# Reading a minibinder's interface with corrinoid adenosyltransferase

Corrinoid adenosyltransferase is a bacterial enzyme that attaches an adenosyl group to the cobalt of vitamin B12 and related molecules. The site considered here is a patch of helices and adjoining loops, and the binder is a 71-residue miniprotein.

Target sequence: MSIVTKTGDGGTTGLFGGERLPKDHPRIHAYGTVDELNAAIGVARATSGMPAGINVQLLEIQHMLFRVGGDLATPLTKRAKEDRVSPDHTKKIEGWLSALEELLPPQTAFILPGGSPASASLHLARTICRRAERWVVALSATEEINAEVRVFLNRLGDYLFLAARMTNVGAGIPEQEVEY

Starting binder sequence: DEEEEAKFQAGLAILFKEADKKPIMFGVFPKKSPNEPGELRILDADGKLYTFKYDTNDEALALLEAFIASQ

Predicted starting complex, target first:
Amino acid sequence: MSIVTKTGDGGTTGLFGGERLPKDHPRIHAYGTVDELNAAIGVARATSGMPAGINVQLLEIQHMLFRVGGDLATPLTKRAKEDRVSPDHTKKIEGWLSALEELLPPQTAFILPGGSPASASLHLARTICRRAERWVVALSATEEINAEVRVFLNRLGDYLFLAARMTNVGAGIPEQEVEY
Amino acid sequence: DEEEEAKFQAGLAILFKEADKKPIMFGVFPKKSPNEPGELRILDADGKLYTFKYDTNDEALALLEAFIASQ
Repeated sequence: MSIVTKTGDGGTTGLFGGERLPKDHPRIHAYGTVDELNAAIGVARATSGMPAGINVQLLEIQHMLFRVGGDLATPLTKRAKEDRVSPDHTKKIEGWLSALEELLPPQTAFILPGGSPASASLHLARTICRRAERWVVALSATEEINAEVRVFLNRLGDYLFLAARMTNVGAGIPEQEVEY
Repeated sequence: DEEEEAKFQAGLAILFKEADKKPIMFGVFPKKSPNEPGELRILDADGKLYTFKYDTNDEALALLEAFIASQ
């Protein structure tokens, strides 16, 4: 089977269920940005110094992001409930987030994203995650979607922030606070 | 004082790599005042959280090293 189909050359693309949309439709942006987020997490996982414990969690997140992407690409009028993002997926992120919070001191100032290469990569993924969430919000304004997707992405953004901080702790690199 | 803090952070970085092999993660909460102990929190591979008090940087490193070795 050829990878090159040329069906997208006219500025449209297909959805699960056969519907065609402009490539700049909010649904396309939403799951396309989730795809980009997953790639950014892959870069982070490949970065030297990524703690093994965080790397395992990031791998599970990558699998969950395929589910997020499929959920966004599949209109709710199609029966794919078992393939949807569920509260259990979000609870897993929340558990990891809570555990990291226990290990990190309270943050009293804004910090510059950076430090170790692994931490910098996680911060980049975090900003892409926030952009994916914004597209999901935009999509939800005109389409009925699974509301759990937005909750999941919101929690994941918070997780990526704390994971980035923990990665700097592990590298022995202090956080740099913003100077005003 | 800056030299003491640098030695502490270097020790923690070494122990973090050792802990990561289990894997274990930990956080260090320095003393807020001379009269209050610092706190060490350790998350083991099963997700169980342990909390220890410490008074000196050397004590914190020793507690960490002992915990990691016990796993």

Nothing here is measured: every structure and every effect on binding comes from a model. Each design makes substitutions in the parent sequence, meaning the best binder so far, and is compared with it.

## 1. P23Q

Is the P23Q variant a better binder than the parent sequence? Yes, it is predicted to bind far better.

The binder's loop residue Pro23 rests against target Gly53, whereas Gln23 finds no lasting partner. Elsewhere, binder Phe16 gains target Val169 and binder Leu43 loses target Ala99. These shifts hardly explain so large a gain, though replacing a rigid proline may let the loop settle differently. P23Q is carried forward.

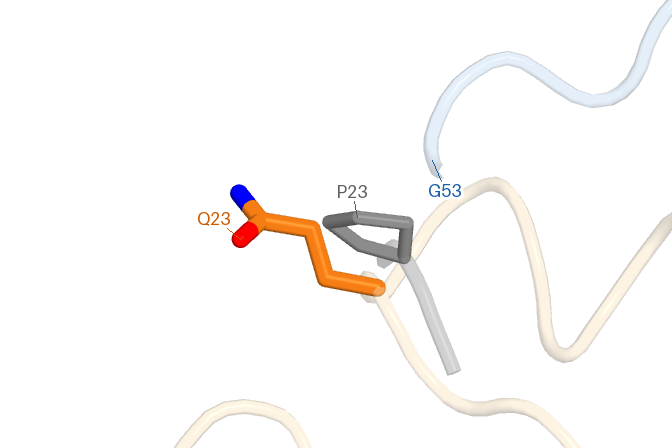
P23Q near target Gly53, with the old side chain gray, the new one orange and target residues blue. The close-ups each come from a single predicted structure, whose polar contacts are dashed; some don't hold up in repeat predictions, and the text doesn't count them.

## 2. L43R and L49A

Do L43R and L49A make binding better, worse or the same? Worse, the model predicts.

On the binder's second strand, Arg43 keeps leucine's contact with target Leu103, adds Ala99 and forms a salt bridge to Glu102. But binder Arg41 loses its own bridge to that glutamate, and on the third strand Ala49 gives up leucine's packing against it. Trading one bridge for another may not repay the lost packing. The parent stays.

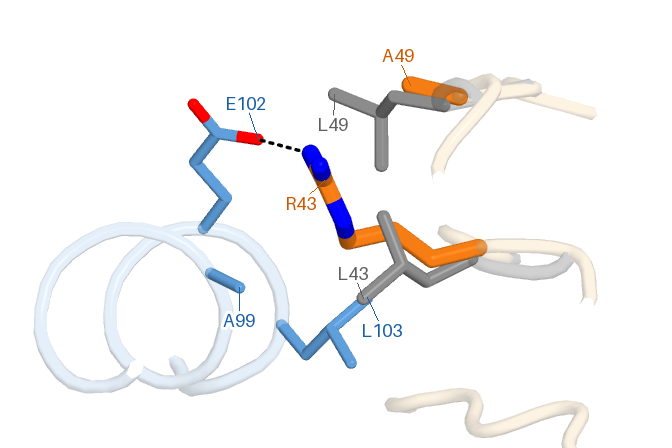
L43R and L49A beside target Ala99, Glu102 and Leu103.

## 3. Q9E and F26Y

Is a design with Q9E and F26Y likely to gain or lose affinity? It is predicted to lose it.

Gln9, in the binder's first helix, only grazes target Gly172, and Glu9 makes no stable contact. On the first strand, Tyr26 skims target Leu103, Met166 and Val169 just as phenylalanine does. Binder Phe16 loses target Val169, and binder Asp20 loses its hydrogen bond to target Gly53. Neither substitution is kept.

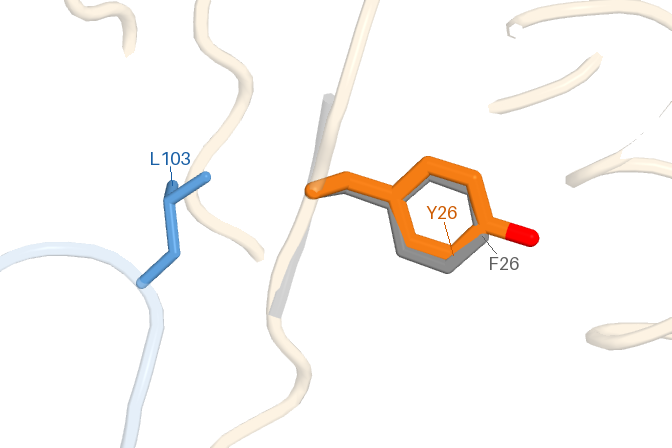
F26Y beside target Leu103.

## 4. Q9E

How does Q9E alone affect recognition of the target? Recognition suffers in the model.

Again the faint touch on target Gly172 disappears, and binder Phe16 slips off target Val169. The added negative charge may be unwelcome here, although the contacts show no direct repulsion. Q9E could therefore account for the previous result without F26Y, and it is discarded.

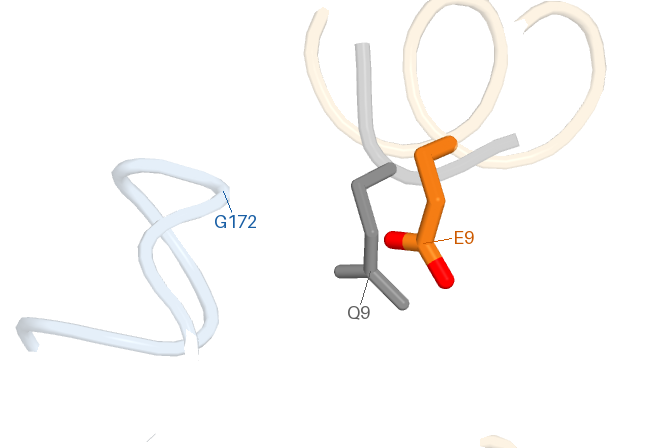
Q9E near target Gly172.

## 5. D20G and L43M

Does combining D20G with L43M give a better binder? No, predicted binding is far worse.

Asp20, in the binder's first helix, lies against target Pro51 and Ala52 and hydrogen-bonds to the backbone of Ala52 and Gly53. Glycine loses all of this and also tends to destabilize helices. Met43 retains target Leu103 and adds Ala99, so D20G is the likelier cause, though it is not tested alone. The parent stands.

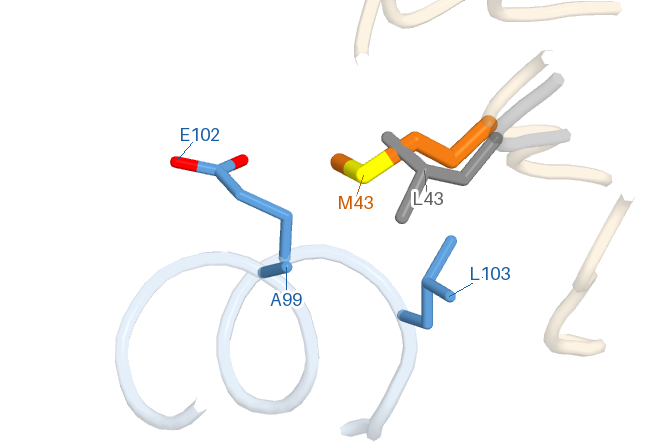
L43M beside target Ala99, Glu102 and Leu103.

## 6. R41F and I42A

Where do R41F and I42A leave binding? Far weaker, by prediction.

Arg41, on the binder's second strand, holds target Glu102 through a salt bridge and a backbone hydrogen bond, while its neighbor Ile42 just brushes target Leu103. The model cannot place the variant with confidence. Phenylalanine cannot replace arginine's polar interactions, and alanine may undermine the binder's own packing; either could be responsible. Both are dropped.

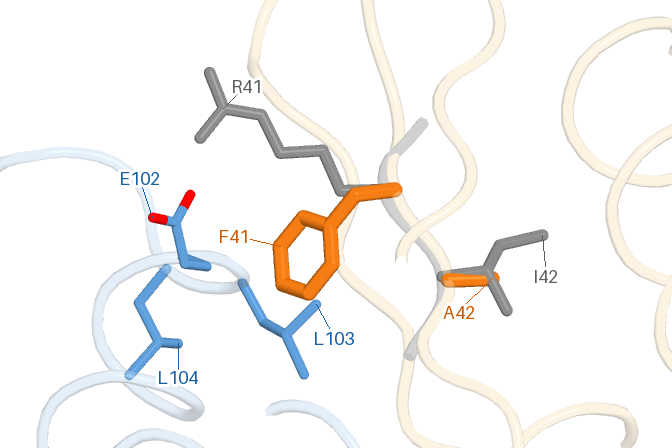
R41F and I42A laid onto the parent's pose, near target Glu102, Leu103 and Leu104.

## 7. F16W and T51K

Should F16W with T51K raise or lower affinity? The prediction is a gain.

In the binder's first helix, Trp16 covers target Pro51, Met166 and Gly170 as phenylalanine does, but releases Val169. On the third strand, Lys51 replaces an unengaged threonine and forms a salt bridge with target Glu102. Binder Gln23 and Met25 gain contacts along target Ala52 to Ile54, while binder Asp20 loses some of its hold there. The broader ring and the new charge pair may each help, and both are carried forward.

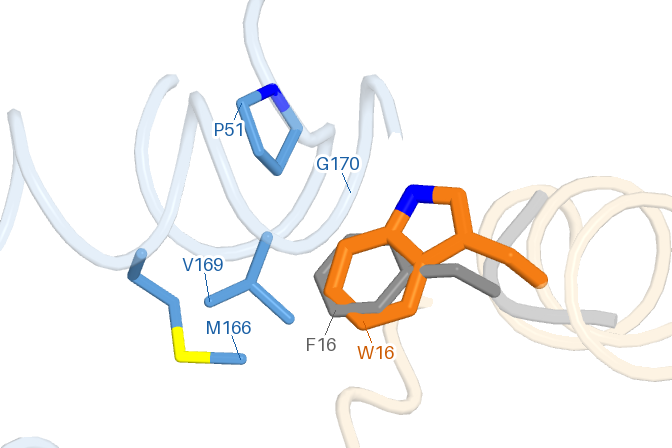
F16W against target Pro51, Met166, Val169 and Gly170.

## 8. W16I and Q23F

What do W16I and Q23F do to recognition? They are predicted to weaken it.

Binder Ile16 reaches only target Gly170, losing tryptophan's contacts with Pro51 and Met166. In the loop, Phe23 keeps target Ala52 and adds Val56. A smaller, branched residue probably cannot span the hydrophobic patch at position 16, although Phe23 may share the blame. The parent is retained.

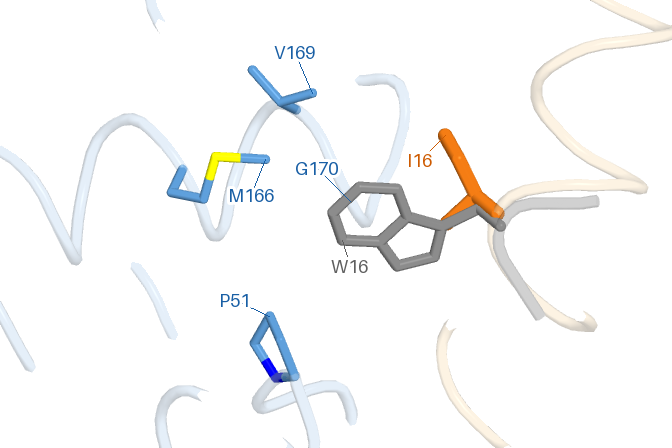
W16I against target Pro51, Met166, Val169 and Gly170.

## 9. Q23I

Is the Q23I variant an improvement on the parent? No, it is predicted to bind far worse.

Binder Gln23 sits against target Ala52, but with isoleucine there the model finds no reliable arrangement of the complex. Together with the proline and phenylalanine results, this suggests that the loop prefers a flexible, polar side chain. Gln23 stays.

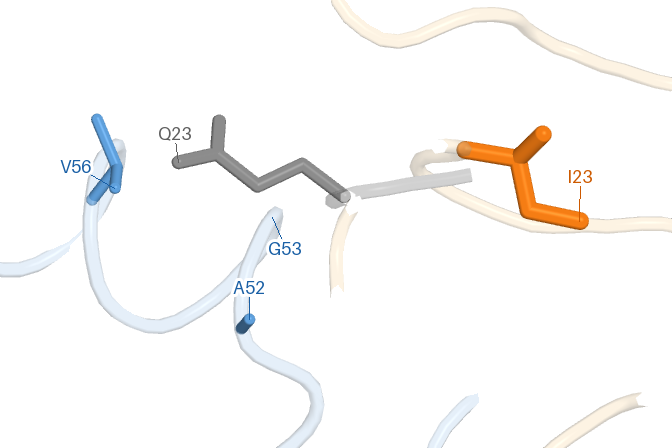
Q23I laid onto the parent's pose, near target Ala52, Gly53 and Val56.

## 10. K17A

Is K17A better, worse or the same for binding? About the same, according to the model.

Neither lysine nor alanine at this position in the binder's first helix makes lasting contact with the target. Both suit a helix, so there is probably little to gain or lose. The parent keeps Lys17.

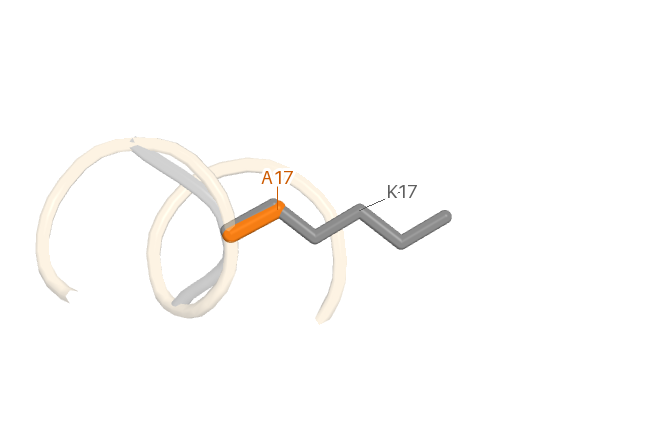
K17A, with no target residue close enough to draw.

## 11. G27N and L49V

Will G27N and L49V gain or lose affinity? They are expected to gain it.

On the binder's first strand, Gly27 scarcely reaches target Leu103, whereas Asn27 hydrogen-bonds to its backbone and packs against Val169. Val49, a good strand former, keeps leucine's contact with target Glu102 and adds Ala99 and Leu103. Binder Arg41 loses its salt bridge but gains target Leu103. Either substitution could drive the improvement, and both join the parent sequence.

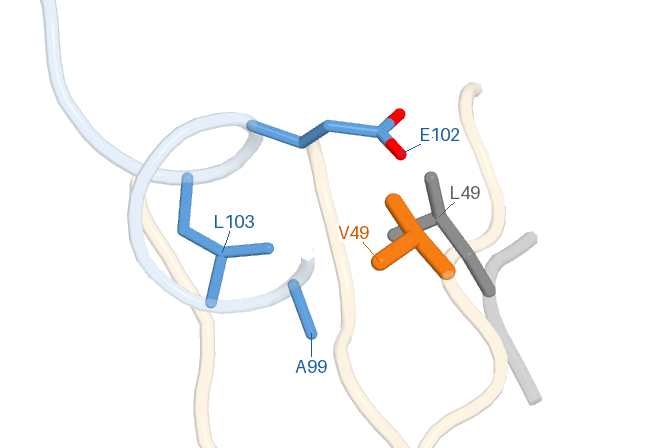
L49V beside target Ala99, Glu102 and Leu103.

## 12. F26V and V49R

How does recognition respond to F26V and V49R? It declines in the prediction.

Binder Val26 loses phenylalanine's light touch on target Leu103. Binder Arg49 hydrogen-bonds to target Ser98 and forms a salt bridge with Glu102, but abandons valine's packing on Glu102 and Leu103. Binder Arg41 loses Leu103 too. The polar gains may not offset uncovering that leucine, and Val26 could also weaken the fold. Neither is kept.

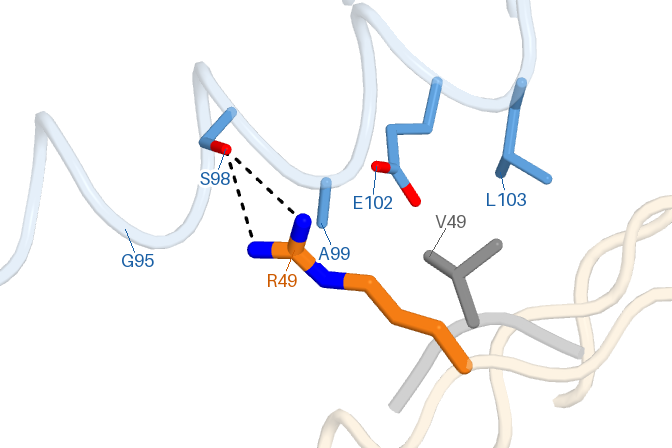
V49R near target Gly95, Ser98, Ala99, Glu102 and Leu103.

## 13. I42M

Does I42M make a better binder? No, predicted binding is about equal.

Methionine, like isoleucine, only brushes target Leu103 from the binder's second strand. Exchanging hydrophobic residues of similar size seems to matter little at this peripheral position, and Ile42 remains.

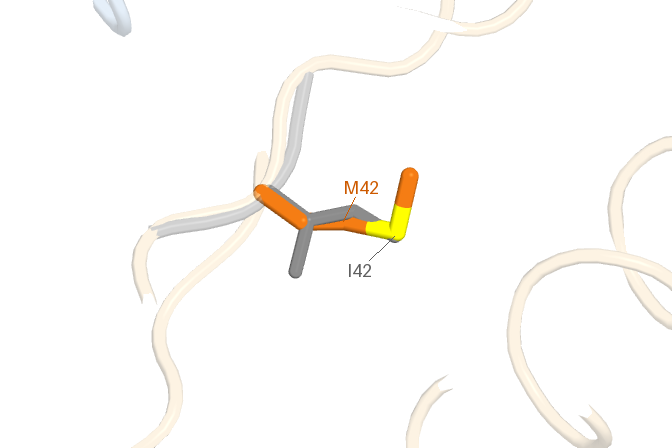
I42M, with no target residue close enough to draw.

## 14. D20W and N27I

Do D20W and N27I strengthen binding, weaken it or leave it alone? They are predicted to weaken it greatly.

In the parent, binder Asp20 and Asn27 hydrogen-bond to the target backbone at Ala52 and Leu103, respectively. Both replacements are bulkier and hydrophobic, and the model no longer settles on a trustworthy complex. Lost hydrogen bonds or crowding at either position could explain this. The parent stands.

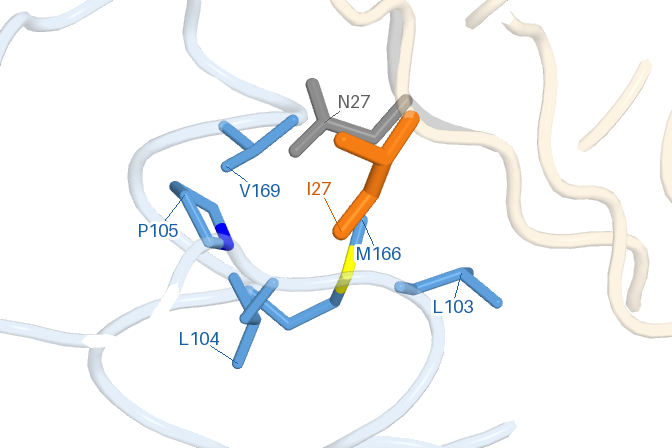
N27I laid onto the parent's pose, near target Leu103, Leu104, Pro105, Met166 and Val169.

## 15. Q23E and R41K

Is affinity likely to rise or fall with Q23E and R41K? Probably neither; the model has it holding steady.

Binder Glu23 rests on target Ala52 and Gly53 just as glutamine does. Binder Lys41 preserves arginine's hydrogen bond to the target Glu102 backbone and its packing on Leu103. Long, polar side chains appear to serve at both positions, but the parent is unchanged.

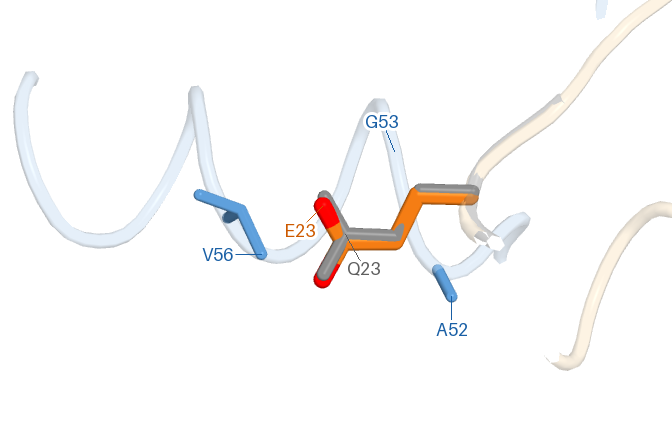
Q23E near target Ala52, Gly53 and Val56.

## 16. F26W and F29Y

What is the effect of F26W and F29Y on recognition? The model predicts poorer recognition.

Binder Trp26 stays at the fringe despite its size. Farther along the first strand, Tyr29 gains a hydrogen bond to the target Leu103 backbone and keeps Leu103 and Pro105, but loses phenylalanine's contact with Leu104. Binder Trp16 loses target Pro51, and binder Lys51 loses its salt bridge. The larger rings may nudge the interface out of alignment, and neither is adopted.

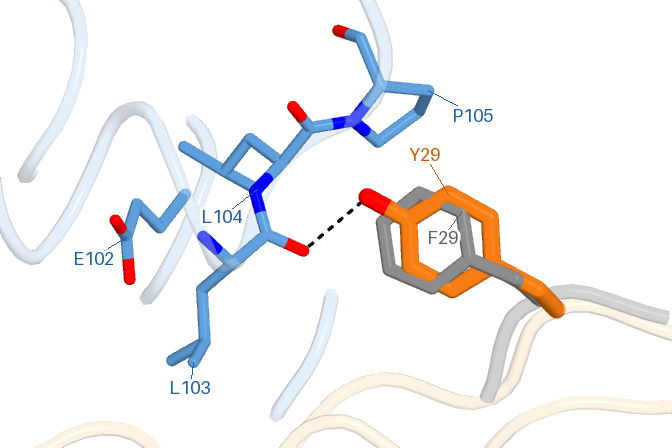
F29Y beside target Glu102, Leu103, Leu104 and Pro105.

## What this target wants from a binder

The best binder overall is design 11, which carries F16W, P23Q, G27N, L49V and T51K and is predicted to bind far better than the starting sequence.

Final binder sequence: DEEEEAKFQAGLAILWKEADKKQIMFNVFPKKSPNEPGELRILDADGKVYKFKYDTNDEALALLEAFIASQ

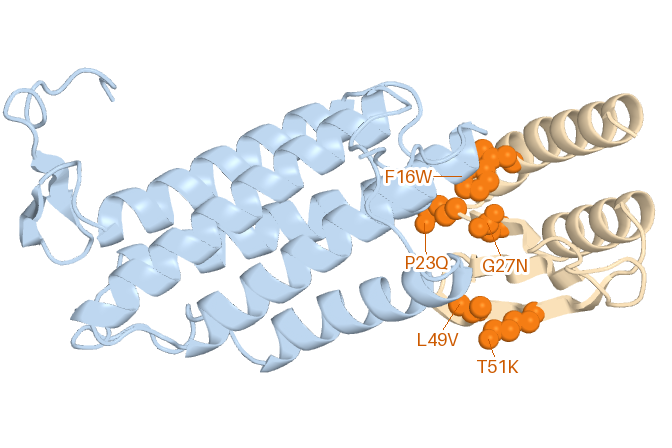
The final complex, with the target pale blue, the binder pale orange and side chains that differ from the start as orange spheres.

The predictions favor hydrophobic cover over two neighboring patches. On one, a large aromatic at binder position 16 spans target Pro51, Met166 and Gly170, with binder Met25 alongside. On the other, binder Phe29, Leu43 and Val49 surround target Leu103.

Polar residues complete the fit. The model favors small hydrogen-bonding side chains at binder positions 20 and 27 to meet the target backbone, glutamine or glutamate at 23, and long, basic side chains at 41 and 51 facing target Glu102.

The clearest things to avoid are proline or isoleucine at binder position 23 and glutamate at 9. Evidence from paired substitutions also argues, less firmly, against removing the polar groups at 20, 27 and 41, shrinking the aromatic at 16, or giving up hydrophobic side chains at 43 and 49 for another salt bridge.